Client: The target is a Sel1 repeat-containing protein from Prevotella ruminicola: MPKERNKADGYREKAYEGDTKAMNNLGVCYERGTGVKVSLELAFEWYMKAAEQGDVYGCFNVGECYSRRWRCTCQGDKKDRGVNR

The starting nanobody, numbered sequentially along its chain, is: QVQLQESGGGLVQAGGSLRLSCAASGRTFSINAMGWFRQAPGTEREFVAAIIRSDGSTYYADSVKGRFTISIDKAKNTVYLQMNSLKPEDTAVYYCAALVRRDPFSANIYWGQGTQVTVSS

Co-folded model of the target and the binder:
């Protein structure tokens, strides 16, 4: 039988179903590189999705992402015009 | 293993200011972040502000940016919420919360009992 590919796949499925705990855990997967390549942008997006639904852990995780911006190489905030500056 | 006690709530006129305090006790060195949430009657608890203990970074809900300031006194293990330019829509019970993280996938949230803030027009 095929094995579940990794933790991120399981969290992603549940996150798309609206499970805010899974959204947070998927964010952790992207932050730490668990079963996926590290992507702080995707980690932030998933934490924000949880926070927007009122999830307390999501709200704190978003706060920690802003703290990490001080220590990260470079990430832009939301752009008004997509890729155009 | 963390206990939180809020204080400083009360009645204030629109445009006024109020400062909330939240004293933490117990295993306070394990706290990673602290924050404030609020709940008005008939609504869900909503995020107000958070502060990261390690570097003092802050994050605010859009509805309070520029009016509220969260700060921490590490020596007293106390977080504050300075609320300026208060509006009637800020009326709510304000809850202090503390995040204690044991690993990236495991965290606990500790809550205070809440303090009532009422802003009259």
């Amino acid at each position: 039988m095929p094995k579940e590919r990794n933790k991120a796949d399981g969290y992603r499925e549940k996150a798309y179903e609206g499970d805010t705990k899974a959204m947070n855990n998927l964010g952790v997967c992207y932050e730490r590189g668990t079963g996926v390549k590290v992507s702080l942008e995707l980690a932030f997006e998933w934490y924000m999705k949880a926070a927007e639904q009122g999830d307390v852990y999501g709200c704190f995780n978003v706060g920690e992402c802003y703290s990490r911006r001080w220590r990260c190489t470079c990430q832009g905030d939301k752009k008004d015009r997509g890729v155009n500056r | 293993q963390v206990q939180l006690q809020e204080s400083g709530g009360g009645l204030v006129q629109a445009g006024g200011s109020l400062r909330l305090s939240c004293a933490a006790s117990g295993r306070t060195f394990s706290i990673n972040a602290m924050g404030w949430f609020r709940q008005a009657p008939g609504t869900e608890r909503e995020f107000v502000a958070a502060i990261i203990r390690s570097d003092g970074s802050t994050y605010y809900a859009d509805s309070v940016k520029g009016r509220f300031t969260i700060s921490i006194d590490k020596a007293k293990n106390t977080v504050y919420l300075q609320m300026n330019s208060l509006k009637p829509e800020d009326t709510a019970v304000y809850y202090c919360a503390a995040l204690v993280r044991r690993d990236p996938f495991s965290a606990n949230i500790y809550w205070g009992q809440g303090t009532q803030v009422t802003v009259s027009s």

Consultant: All structures and binding effects here are computed, not measured.

Client: Is it true that L99F with R101F would leave binding unaffected?

Consultant: No, predicted binding drops sharply. In the starting CDR3, L99 rests against target Y57 and F60, while R101 hydrogen-bonds to target N61 and forms a salt bridge with E64. Phenylalanine cannot supply those polar bonds, but with no reliable pose, neither replacement can be singled out.

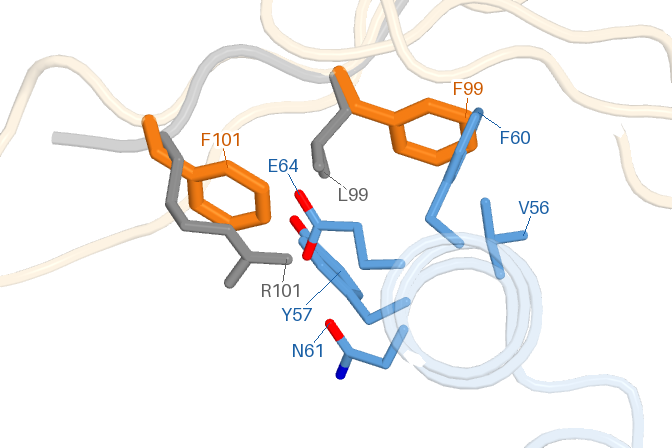
L99F and R101F overlaid on the earlier pose near target Y57, F60, N61 and E64, with old side chains gray, new ones orange and target residues blue. Only one of the repeated predictions is pictured each time, with dashes for its possible hydrogen bonds; the text follows the consensus of the predictions, so the two can differ.

Client: Is binding preserved, improved or reduced following L99P alone?

Consultant: Reduced, in the prediction, with no dependable pose. Proline is shorter and restricts the backbone, so in this setting it may not reproduce leucine's fit against target Y57 and F60.

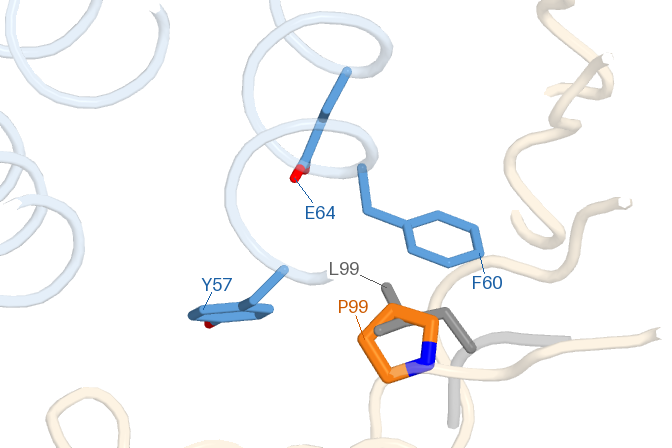
L99P with target Y57, F60 and E64.

Client: Would R101S disrupt binding?

Consultant: Yes, modelled binding weakens. The pose is uncertain, but serine is short and uncharged, so losing arginine's bonds to target N61 and E64 is a plausible cause.

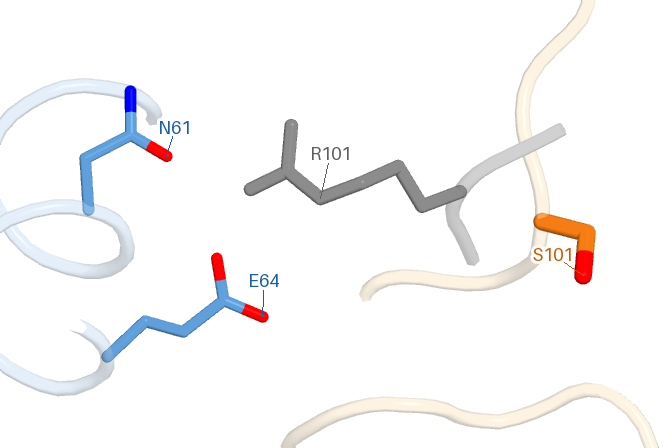
R101S overlaid on the earlier pose near target N61 and E64.

Client: What happens if we go with A50K in CDR2?

Consultant: Binding is expected to weaken. Binder A50 lies against target F60, where a long, charged lysine probably fits poorly, though no convincing pose emerges.

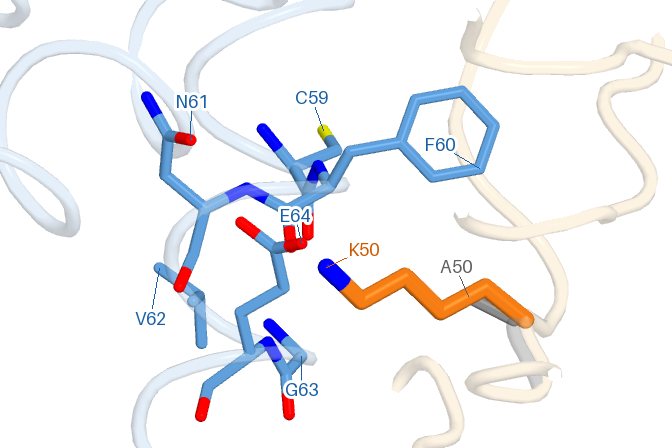
A50K overlaid on the earlier pose near target C59 and F60.

Client: Is the N108D variant going to bind worse?

Consultant: No, it is predicted to bind better and becomes the incumbent. This CDR3 position only grazes target Y57 before and after gaining a negative charge, so the contacts don't explain the improvement.

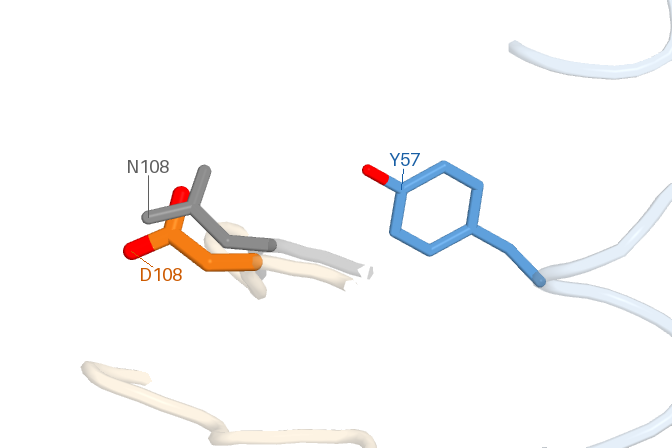
N108D with target Y57.

Client: Might M34F with Y59S make this a weaker binder?

Consultant: Yes, weaker by prediction, and without a settled pose. Binder M34 in CDR1 hardly meets target F60, whereas Y59 in CDR2 covers target V62 and Y66. Losing that aromatic surface may hurt, but so may the added bulk at 34.

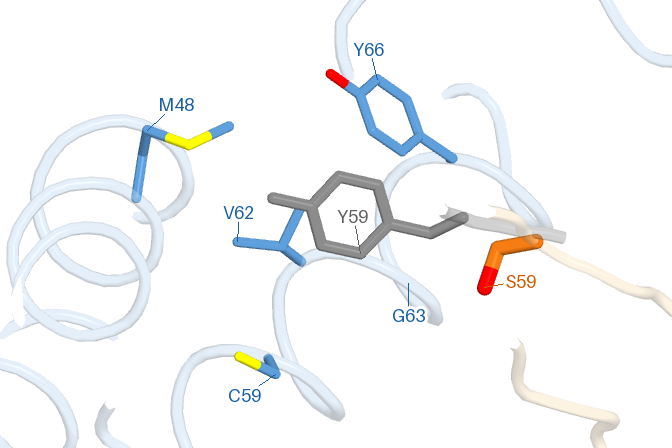
Y59S with target V62, Y66 and their neighbors.

Client: Is it true that D55Y would leave binding unaffected?

Consultant: No, computed binding drops. Binder D55 in CDR2 both touches and hydrogen-bonds to target S67. Tyrosine keeps the touch but loses the bond, suggesting that the polar interaction matters.

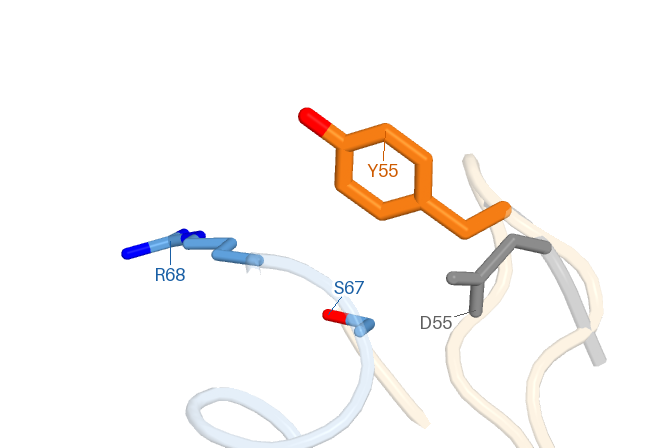
D55Y with target S67 and R68.

Client: With N108D in place, is binding preserved, improved or reduced following L99P?

Consultant: Greatly reduced, the prediction says. Leucine's packing against target Y57 and F60 is again given up, and no trustworthy pose results.

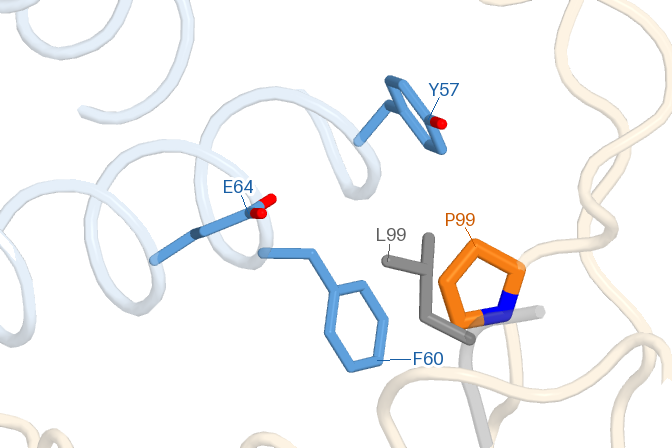
L99P with target Y57, F60 and E64.

Client: Would D55R with P104I disrupt binding?

Consultant: Yes, severely in the model, leaving the pose unresolved. The pair reverses the charge of the binder residue bonded to target S67 and removes a rigid CDR3 proline resting on target R32. Either could be responsible.

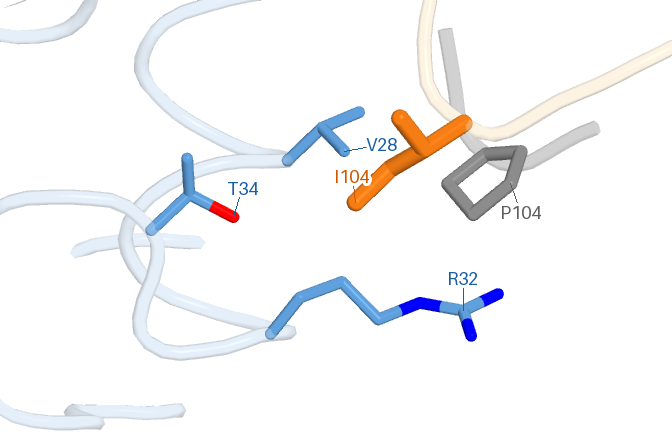
P104I with target V28, R32 and T34.

Client: What happens if we go with G35F?

Consultant: Predicted binding gets much weaker. Binder G35 in CDR1 just brushes target F60. There may be no room for a ring there, although no firm pose confirms it.

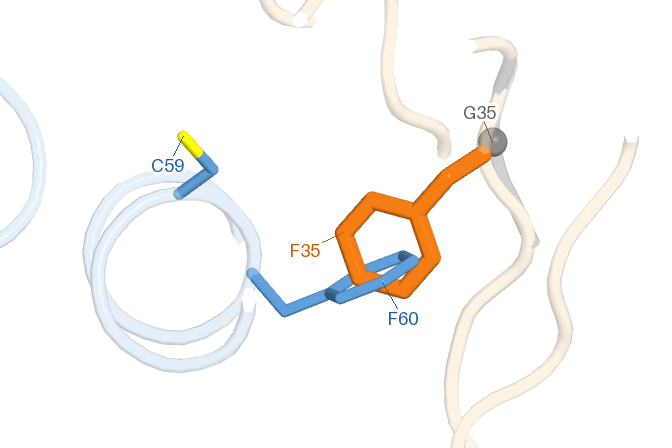
G35F overlaid on the earlier pose near target C59 and F60.

Client: Is the variant with A50P and L99P going to bind worse?

Consultant: No, it is expected to bind better, and it becomes the incumbent. Binder P50 reaches target C59 as well as F60, while P99 keeps F60 but loses Y57. Binder F47 gains target A51, and binder Y59 now touches target C59 and hydrogen-bonds to its backbone. The R101 salt bridge disappears, as does binder I109's contact with F60. Since L99P alone hurts, A50P appears to compensate, perhaps by reseating the binder, but it is untested alone.

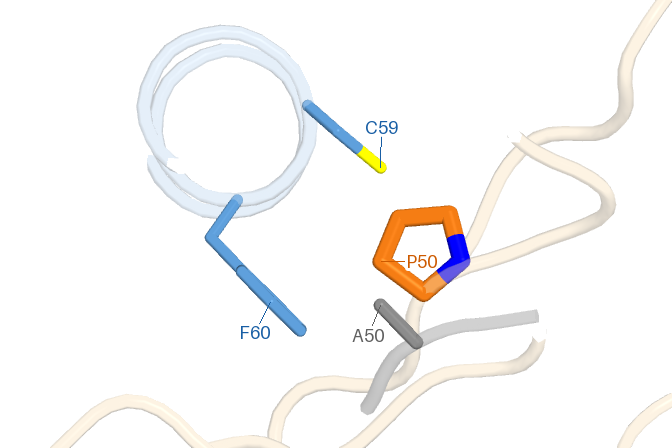
A50P with target C59 and F60.

Client: Might Y59R with A97N make this a weaker binder?

Consultant: Yes, far weaker by prediction, with no credible pose. Binder Y59 now lies across target M48, C59, V62, G63 and Y66, a largely nonpolar patch that probably suits arginine poorly. Binder A97 in CDR3 only skims target F60, but asparagine there could also contribute.

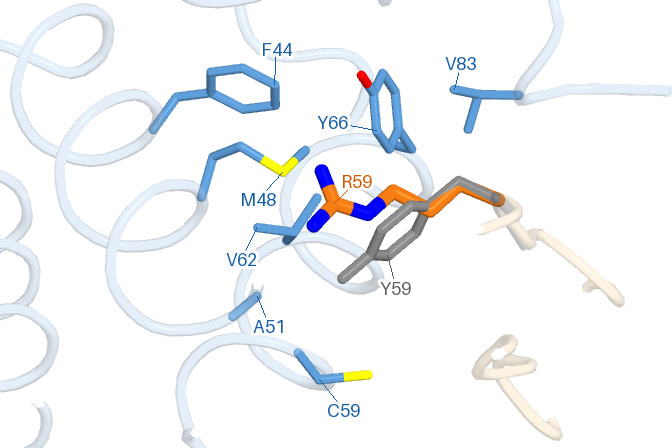
Y59R overlaid on the earlier pose near target M48, C59, V62 and Y66.

Client: Is it true that R101S would leave this incumbent's binding unaffected?

Consultant: No, predicted binding rises, giving a new incumbent. R101 no longer has a steady partner, so there is no salt bridge to sacrifice. Binder S101 and D108 gain backbone hydrogen bonds to target Y57, while A107 loses its own. Binder P99 gains target Y57 and P104 gains V28, though binder Y59 and F105 stop packing against target C59 and C29, respectively. Serine may let the loop resettle.

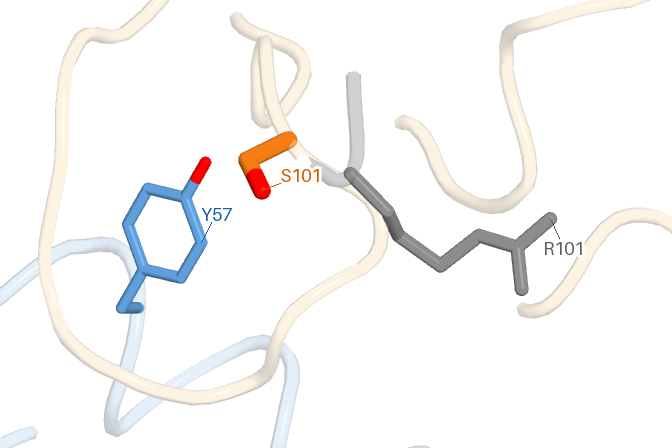
R101S with target Y57.

Client: Is binding preserved, improved or reduced following P50K with P104H?

Consultant: Heavily reduced in the model, with no clear pose. Binder P50 fits against target C59 and F60. Binder P104 meets target V28 and R32, and its backbone bonds to N24 and N61. Lysine at 50 is again suspect, but its effect can't be separated from histidine's.

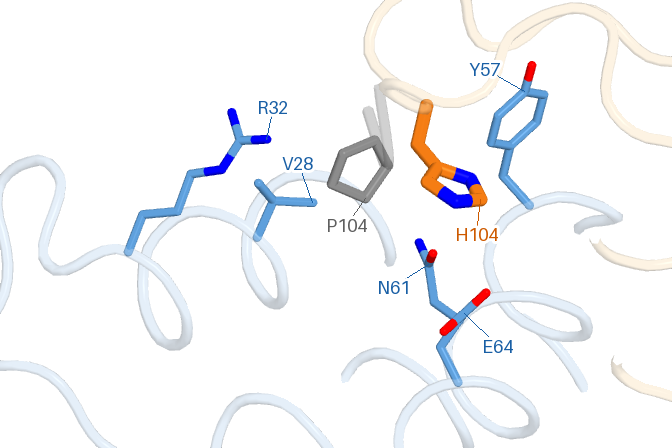
P104H overlaid on the earlier pose near target V28, R32 and N61.

Client: Would P99V disrupt binding?

Consultant: Yes, a large loss is predicted. Valine keeps target F60 but loses Y57, and the backbone bonds from binder S101 and D108 to Y57 vanish. Binder A107 regains its bond, and binder Y59 and A97 add packing, apparently not enough. Proline probably supports this particular loop shape.

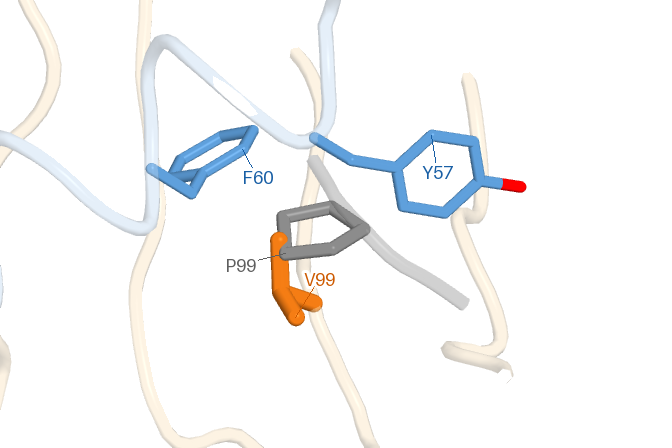
P99V with target Y57 and F60.

Client: What happens if we go with D103W and I109S?

Consultant: Computed binding gets much weaker, and the pose is doubtful. In CDR3, D103 forms a salt bridge with target R32, and I109 covers target V56 and Y57. The pair removes both the charge and the nonpolar bulk, so either loss may count.

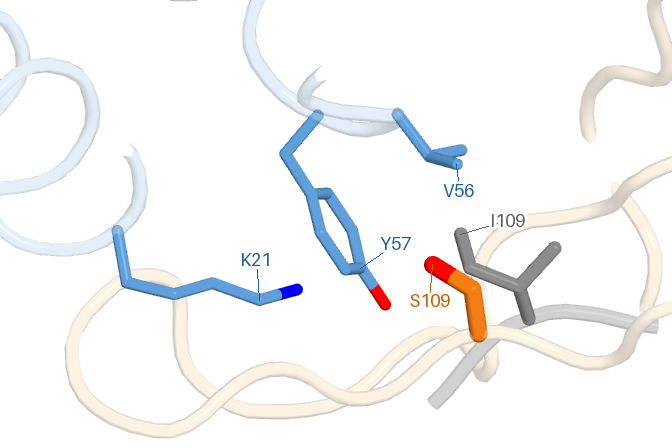
I109S with target K21, V56 and Y57.

Client: Is the A107G variant going to bind worse?

Consultant: No, better by prediction, so it becomes the incumbent. Binder A107 leans on target Y57, which glycine scarcely reaches. Greater backbone freedom might help, but the contacts don't account for the gain.

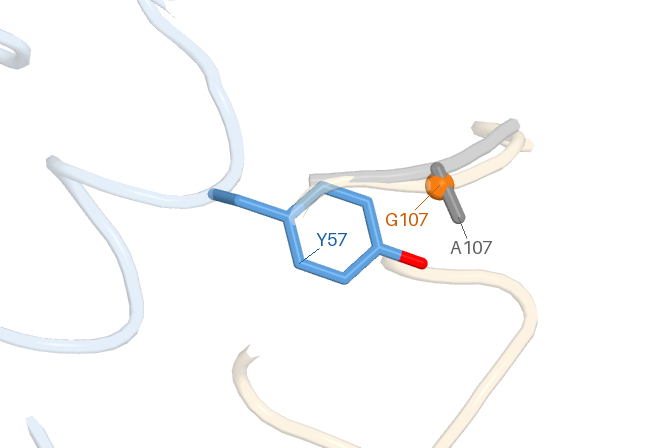
A107G with target Y57.

Client: Might P50A with I109V make this a weaker binder?

Consultant: Yes, it is predicted to be far weaker. Binder V109 still meets target V56 and Y57, but A50 keeps only target F60, losing C59. Binder F47 loses target A51, and binder Y59 loses target G63 and its bond to C59's backbone. That undoes several gains that came with the two prolines, hinting at position 50, though I109V could share the blame.

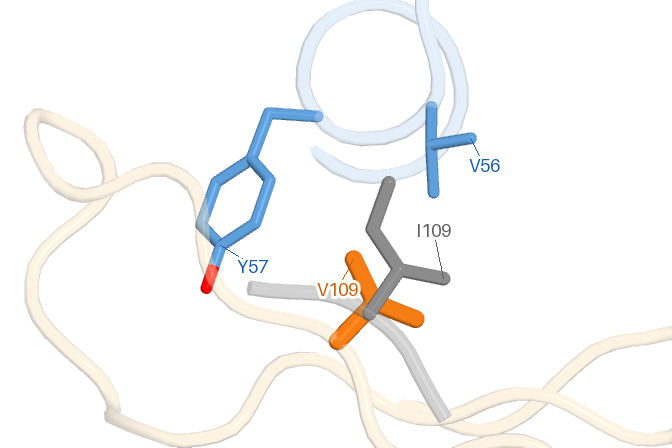
I109V with target V56 and Y57.

Client: Is it true that A33G would leave binding unaffected?

Consultant: Yes, predicted binding is essentially unaffected, and the incumbent stays. Removing this CDR1 methyl group loosens the contact with target F60, apparently at little cost.

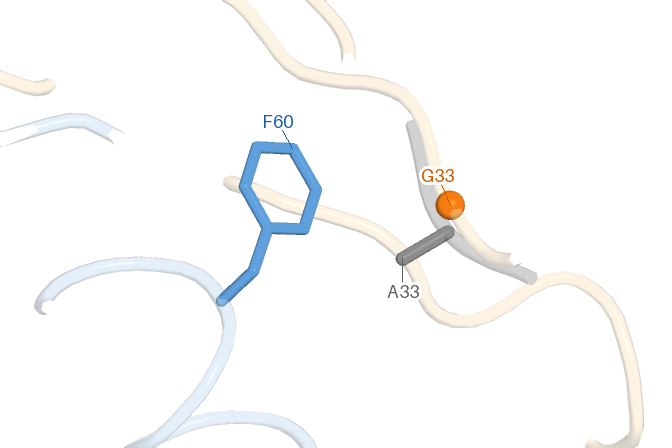
A33G with target F60.

Client: Which design is best overall?

Consultant: The one carrying A50P, L99P, R101S, A107G and N108D, predicted to bind far better than the start, with a confidently modelled interface: QVQLQESGGGLVQAGGSLRLSCAASGRTFSINAMGWFRQAPGTEREFVAPIIRSDGSTYYADSVKGRFTISIDKAKNTVYLQMNSLKPEDTAVYYCAAPVSRDPFSGDIYWGQGTQVTVSS

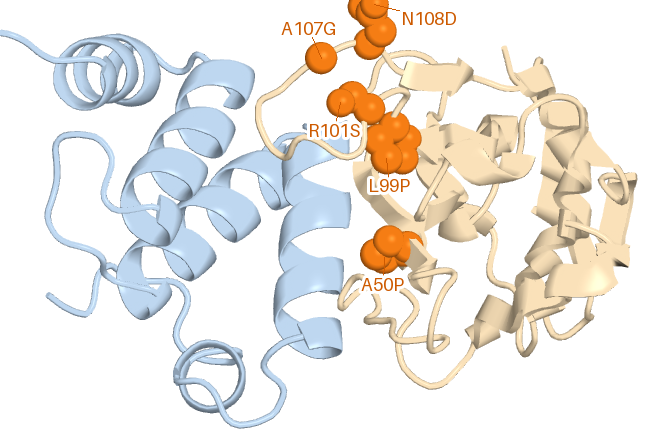
The final complex, with the target pale blue, the binder pale orange and side chains that differ from the start as orange spheres.

Client: What does this target want from a binder?

Consultant: The predictions favor close nonpolar cover over target V56, Y57, C59 and F60. Binder P50 and P99, best kept together, supply it alongside I109 and framework F37, F47 and W111, although those framework positions go untested. In CDR2, they favor aromatic Y59 across target M48, V62 and Y66, and D55 for its hydrogen bond to target S67.

In CDR3, they favor S101 once the prolines are present, plus G107 and D108, with the loop's backbone bonding to target Y57. Binder D103 offers a negative charge to target R32, while P104 and F105 cover target V28, though none of these is tested alone.

The predictions disfavor bulk at binder 35, lysine at 50, tyrosine at 55, and valine in place of P99. They also warn against proline at 99 without its partner at 50, and against removing R101 while it still pairs with target E64.